Side-chain replacements in a minibinder against a Dabb family protein

The target is a Dabb family protein from Zooshikella: MVCHIVLLKCKSAITKQETLQLESALVSLEGKIPGLRQVIFNKNISPEGKQQGFTHGFYMMFENLAARDVYLTHPEHQQVKPFIRQVLADEPEAILVIDL

The starting minibinder is: SASLEELLEELSDEAKSIVEAFHSIFHPFGEFFAAYYGKPEPDFTPEEQQELLEKFKEAAEKKVKRGKF

This is the structural model for those sequences.
Amino acid sequence: MVCHIVLLKCKSAITKQETLQLESALVSLEGKIPGLRQVIFNKNISPEGKQQGFTHGFYMMFENLAARDVYLTHPEHQQVKPFIRQVLADEPEAILVIDL
Amino acid sequence: SASLEELLEELSDEAKSIVEAFHSIFHPFGEFFAAYYGKPEPDFTPEEQQELLEKFKEAAEKKVKRGKF
């Protein structure tokens, strides 16, 4: 498996509805992106993380590197970006990507 | 476990913060390990645990692939 990990610094005013919309959009990709096996989205459970650091994150498990590369340019992936942009804090480096 | 704390000692403050954030968001690690190694029930060896932790530590120090999500 290949894992694509994304950590997010989200705005303090993020709502439950915005969170559910983002999670739903991310999870829906499992049926649309070939070779995408699992999508997990979660909140940071640390009290400090909610105020000053990465507040949320998701990861995607792909069958191989080719599947992850297809995802990065896939039209369905483009539909997730507005939901991420809506919730991001106005900070430099609000998005951190780790590929394993 | 002492092994996680020992690995964190070798990291920069920024990389340590990244590893701690990942742990707090994606707990428990057992499900992540099971998905990554493709095992239906997590029966992962100490060597597999160490391998994944070293990969994560290296990625966190390098901040590889900023901006593509």

Every structure and outcome here is a computer prediction, and nothing has been measured in a laboratory.

We begin with F32L/K55Y. Binder Phe32 rests against target Cys3, Ile5, Tyr59, Met61 and Leu100, while binder Lys55 grazes Leu100. Predicted affinity is lower. The variant cannot be placed reliably, though leucine may be too small for this broad hydrophobic patch.

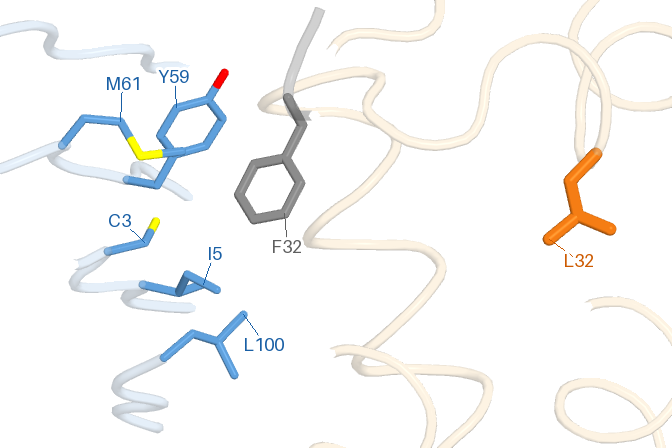
F32L, overlaid on the parent's pose near Cys3, Tyr59 and Met61, with the old side chain gray, the new one orange and target residues blue. The close-ups each come from a single predicted structure, whose polar contacts are dashed; the text goes by what most predictions agree on, which may be fewer bonds.

Next is I18N/Y36L. Binder Ile18 touches target Leu96, and binder Tyr36 covers target Cys3, Met61 and Leu100. Predicted affinity is much lower. Again the pose is uncertain, but both replacements plausibly give up nonpolar contact.

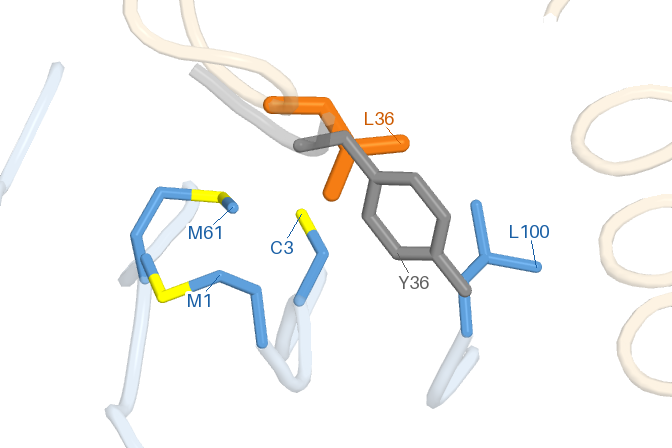
Y36L beside target Met1, Cys3, Met61 and Leu100.

F32Y/F56L changes the binder's Phe32 and also its Phe56, which lies against target Ile5, Ile98 and Leu100. The variant has lower predicted affinity. Tyr32 loses target Tyr59 and Met61, and Leu56 makes no lasting contact, so either could be responsible.

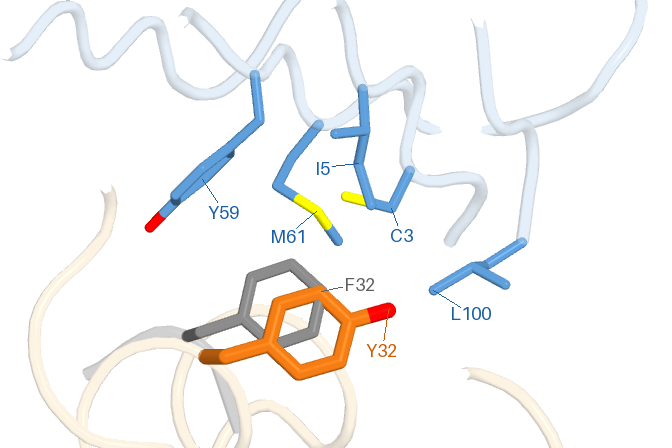
F32Y near target Cys3, Ile5, Tyr59, Met61 and Leu100.

In A35T/F44L, binder Ala35 touches target Met61, and Phe44 sits in a binder loop without steady contact. Predicted affinity is higher, and this becomes the parent. Thr35 keeps Met61 and hydrogen-bonds to target Gln38, while Leu44 stays unengaged. Threonine's hydroxyl and methyl probably suit this partly polar site.

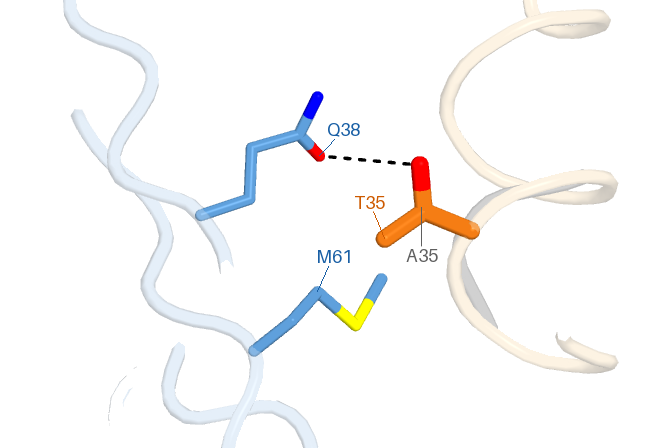
A35T beside target Gln38 and Met61.

Now take Y36W/K65R. Binder Tyr36 here also reaches target Met1. Binder Lys65 has a backbone hydrogen bond to target Val97 and a salt bridge to Asp99, but lies near the like-charged Arg68. Predicted affinity comes out lower. Trp36 adds target Val2, yet Arg65 only brushes Val97, and binder Arg66 loses its salt bridge to target Glu93. Those losses may outweigh the larger ring.

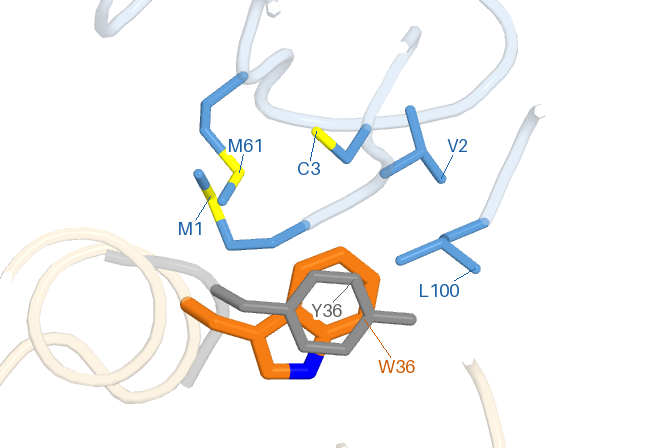
Y36W near target Met1, Val2, Cys3, Met61 and Leu100.

K63N/K65R pairs the same Lys65 replacement with one at binder Lys63, which has no steady partner. This time predicted affinity is higher, and both are carried forward. Arg65 keeps the backbone bond and salt bridge and leans against target Val97, while Asn63 skims Val97 and Ile98. The tail may be better seated, though arginine evidently does not guarantee that.

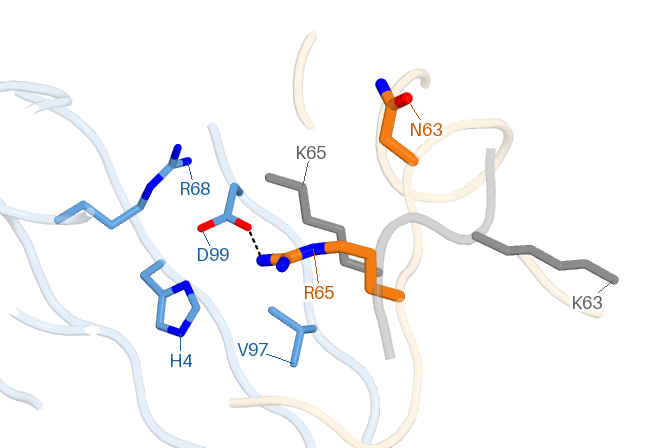
K65R and K63N, with target His4, Arg68, Val97 and Asp99.

T35S/R65K alters the binder's links to target Gln38 and Met61, and to Val97 and Asp99. Predicted affinity is far lower. Ser35 still hydrogen-bonds to Gln38, but Lys65 disengages and binder Arg66 loses target Glu93 and Leu96, suggesting a loosened tail.

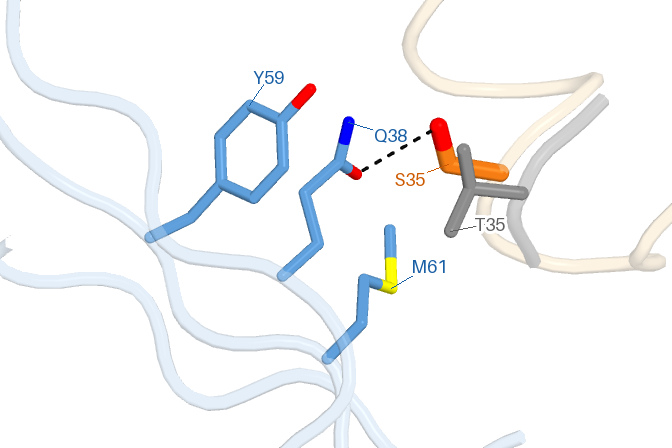
T35S near target Gln38, Tyr59 and Met61.

In S24A/T35E, binder Ser24 skirts the target from Lys43 to Ser46, and Thr35 spans target Gln38 and Met61. The prediction is for lower affinity. Ala24 makes a backbone bond to target Ile45 and touches Gln51. Glu35 retains Gln38 but loses Met61, perhaps because a carboxylate makes a poor neighbor for methionine.

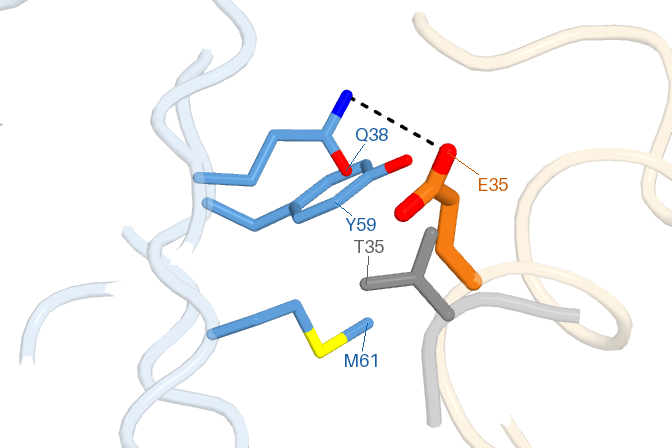
T35E near target Gln38, Tyr59 and Met61.

K55G/K68E replaces binder lysines that lightly touch target Leu100 and Val97, respectively. Predicted affinity is lower. The contacts hardly change and offer no explanation, although glycine could destabilize the binder's helix.

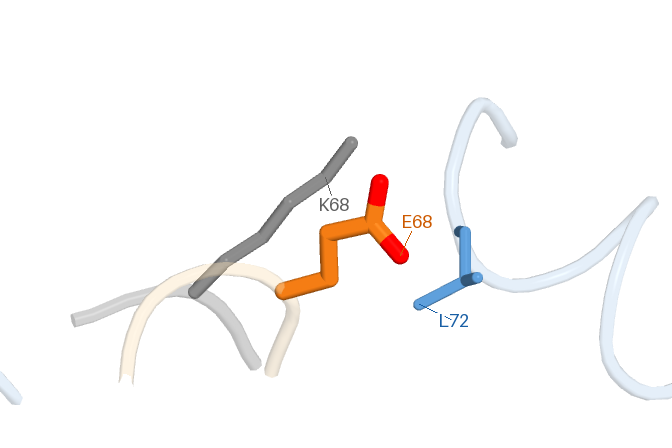
K68E with target Leu72.

We turn to F22L/G67D. Binder Phe22 contacts target Ile5, and binder Gly67 forms a backbone hydrogen bond with target Ile95. Here predicted affinity is much lower. Leu22 adds target Leu7 and Ile98, but Asp67 loses the backbone bond, and binder Phe69 loses its bond to target His4. The tail may need glycine's flexibility.

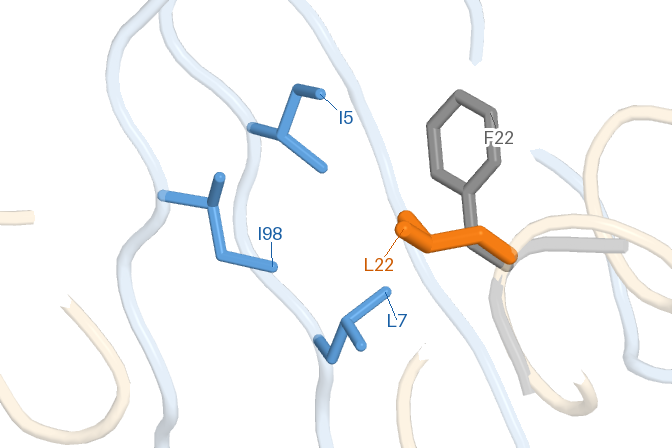
F22L beside target Ile5, Leu7 and Ile98.

F56M/F69Y changes binder Phe56, on target Ile5, Ile98 and Leu100, and the terminal Phe69, nestled among target Val6, Lys81, Ile84 and Ile95. The result is far lower predicted affinity. Met56 keeps only Leu100, while Tyr69 keeps its neighbors but lacks the backbone bond to target His4. Lost coverage at 56 is one likely cause.

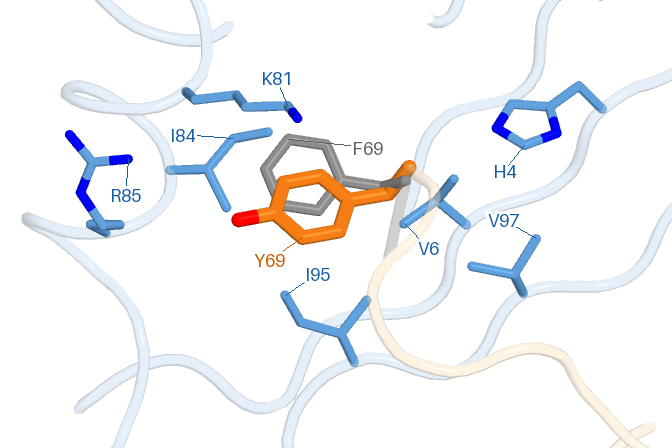
F69Y among target His4, Val6, Lys81, Ile84 and Ile95.

With I18Q/S24K, we return to binder Ile18, on target Leu96, and Ser24, beside target Lys43 to Ser46. Predicted affinity is considerably lower. Gln18 still meets Leu96 and Lys24 reaches target Asn44 and Ser46, but binder Thr35 loses target Gln38. A polar amide may suit Leu96 poorly, as asparagine's result also hinted.

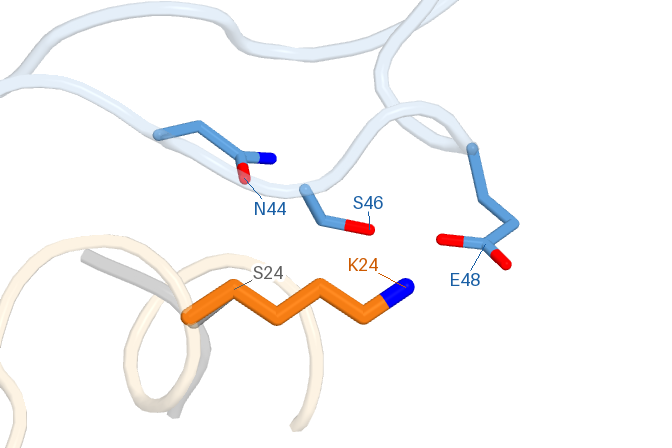
S24K near target Asn44, Ser46 and Glu48.

In F32Y/T35L, binder Phe32 currently touches target Tyr59 and Met61, and Thr35 bonds to target Gln38. This pair gives much lower predicted affinity. Tyr32 adds target Cys3 and Leu100, and Leu35 keeps its neighbors but cannot form the hydrogen bond. That loss may matter, as may placing tyrosine's hydroxyl near nonpolar residues.

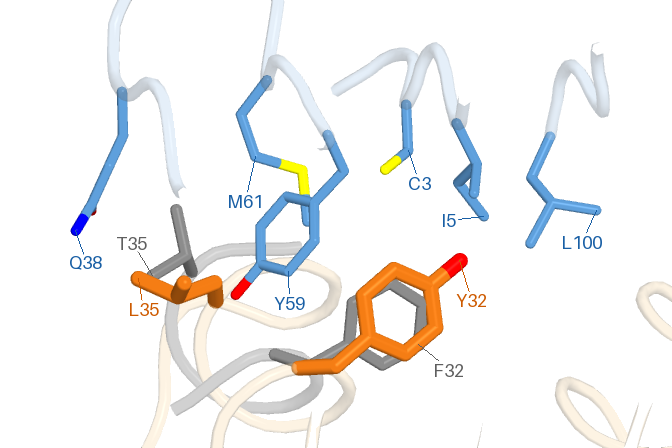
F32Y and T35L near target Cys3, Gln38, Tyr59, Met61 and Leu100.

A21G/F56L trims binder Ala21, which touches target Phe54, and Phe56, on target Ile5, Ile98 and Leu100. Predicted affinity is lower by a wide margin. Gly21 loses Phe54, and Leu56 retains only Ile98. Both shed hydrophobic contact, and glycine may also weaken the helix.

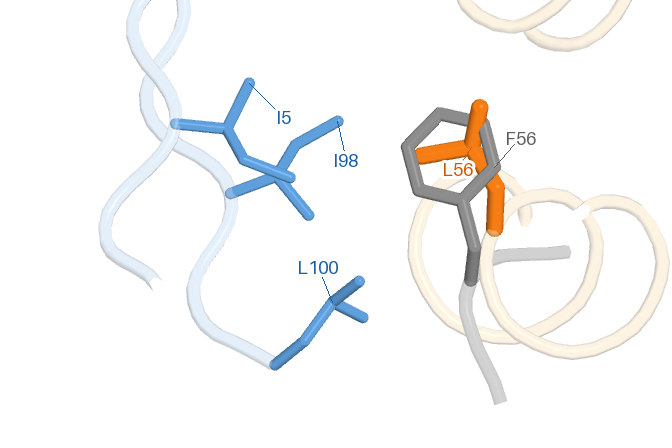
F56L near target Ile5, Ile98 and Leu100.

Consider Y36F/R65K. Binder Tyr36 covers target Met1, Cys3, Met61 and Leu100, and Arg65 holds target Val97 and Asp99. Predicted affinity is far lower. Phe36 loses Met1, while Lys65 loses the backbone bond and salt bridge. Both returns to lysine have undone these links, suggesting that this parent's tail relies on arginine.

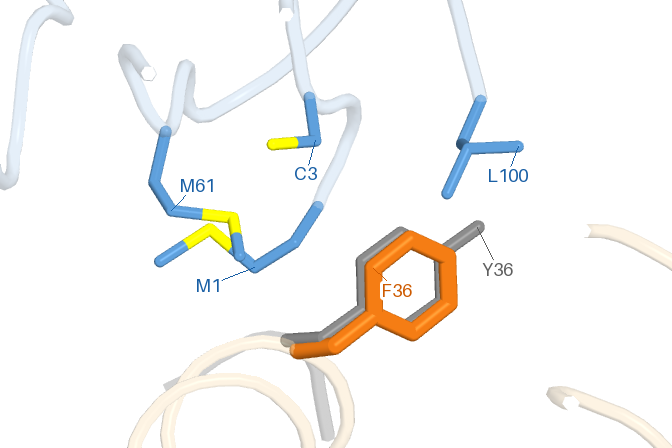
Y36F beside target Met1, Cys3, Met61 and Leu100.

S24K/F26D involves binder Ser24, at the fringe near target Ser46, and Phe26, which lies over target Ile40, Gly57, Phe58 and Tyr59. The variant's predicted affinity is much lower. No dependable pose emerges, but putting a charge on this largely nonpolar strand surface is probably costly.

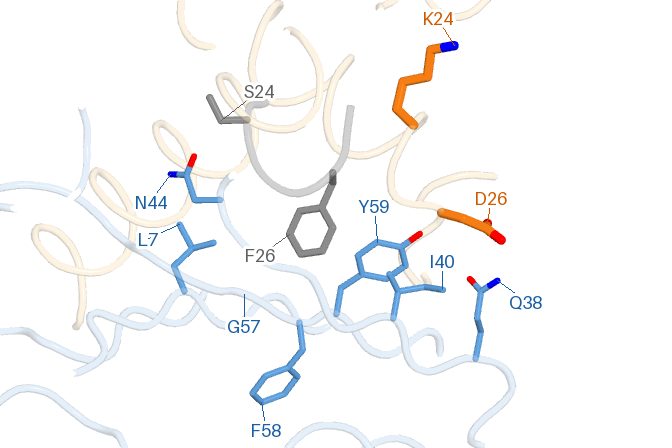
F26D and S24K, overlaid on the parent's pose near target Ile40, Asn44, Gly57, Phe58 and Tyr59.

In K55E/F56V, binder Lys55 grazes target Leu100, and Phe56 spans target Ile5, Ile98 and Leu100. Predicted affinity is lower. Both new residues merely brush Leu100. Like leucine and methionine, valine seems unable to match the ring's coverage.

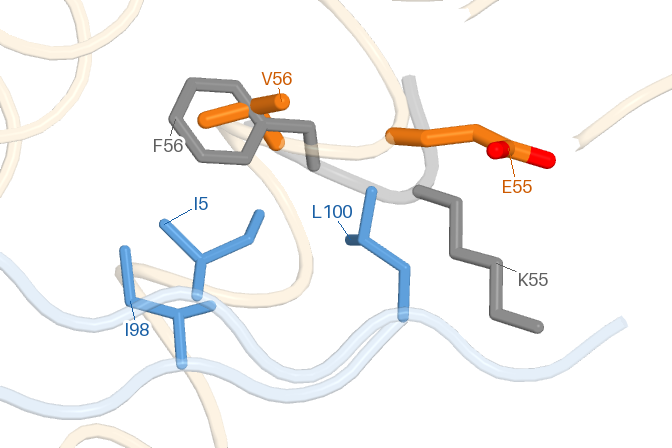
F56V and K55E near target Ile5, Ile98 and Leu100.

S17A/R66Y replaces binder Ser17, which has no steady contact, and Arg66, which touches target Leu96 and forms a salt bridge with Glu93. Predicted affinity is higher, and both replacements stay. Tyr66 contacts the same partners without the salt bridge, and Ala17 remains unengaged. Elsewhere, binder Glu31 gains target Gln38 and Phe69 settles against target His77. The ring may suit Leu96, and alanine may steady its helix.

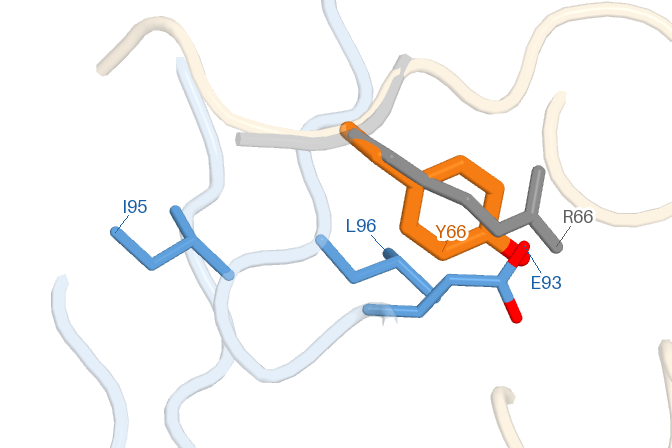
R66Y beside target Glu93, Ile95 and Leu96.

That variant is the best overall, with a confidently modelled interface and much higher predicted affinity than the start. It carries S17A/A35T/F44L/K63N/K65R/R66Y: SASLEELLEELSDEAKAIVEAFHSIFHPFGEFFATYYGKPEPDLTPEEQQELLEKFKEAAEKNVRYGKF

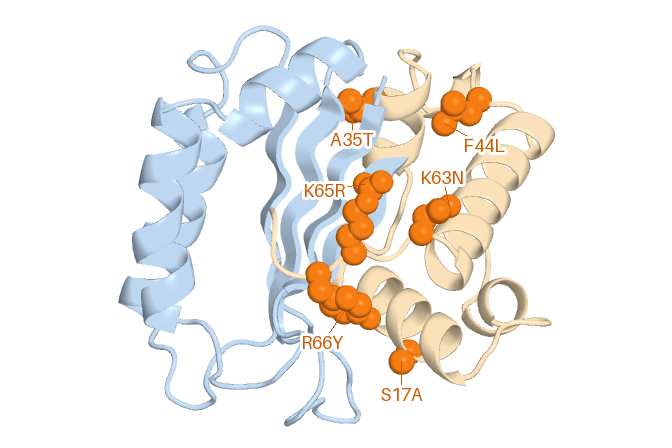
The final complex, with the target pale blue, the binder pale orange and the replaced side chains as orange spheres.

So what does this target want? Replacements came in pairs, so single positions are judged by inference. The predictions favor aromatic coverage of its hydrophobic strands: binder Phe26 over target Ile40 and Tyr59, Phe32 and Tyr36 around Cys3 and Met61, and Phe22 and Phe56 at Ile5. Nonpolar binder Ile18 and Ala21 meet target Leu96 and Phe54, Ile25 lies along target Asn42 to Asn44, and Thr35 offers both a hydrogen bond to Gln38 and contact with Met61.

In the binder's tail, the predictions favor Arg65 at target Val97 and Asp99, Tyr66 against Leu96, Gly67 bonded to the Ile95 backbone, and Phe69 beside Val6 and Ile84. They disfavor shrinking the aromatic side chains, putting polar or charged groups on hydrophobic patches, introducing glycine into helices, and gaining local contacts at the expense of the tail's hydrogen bonds.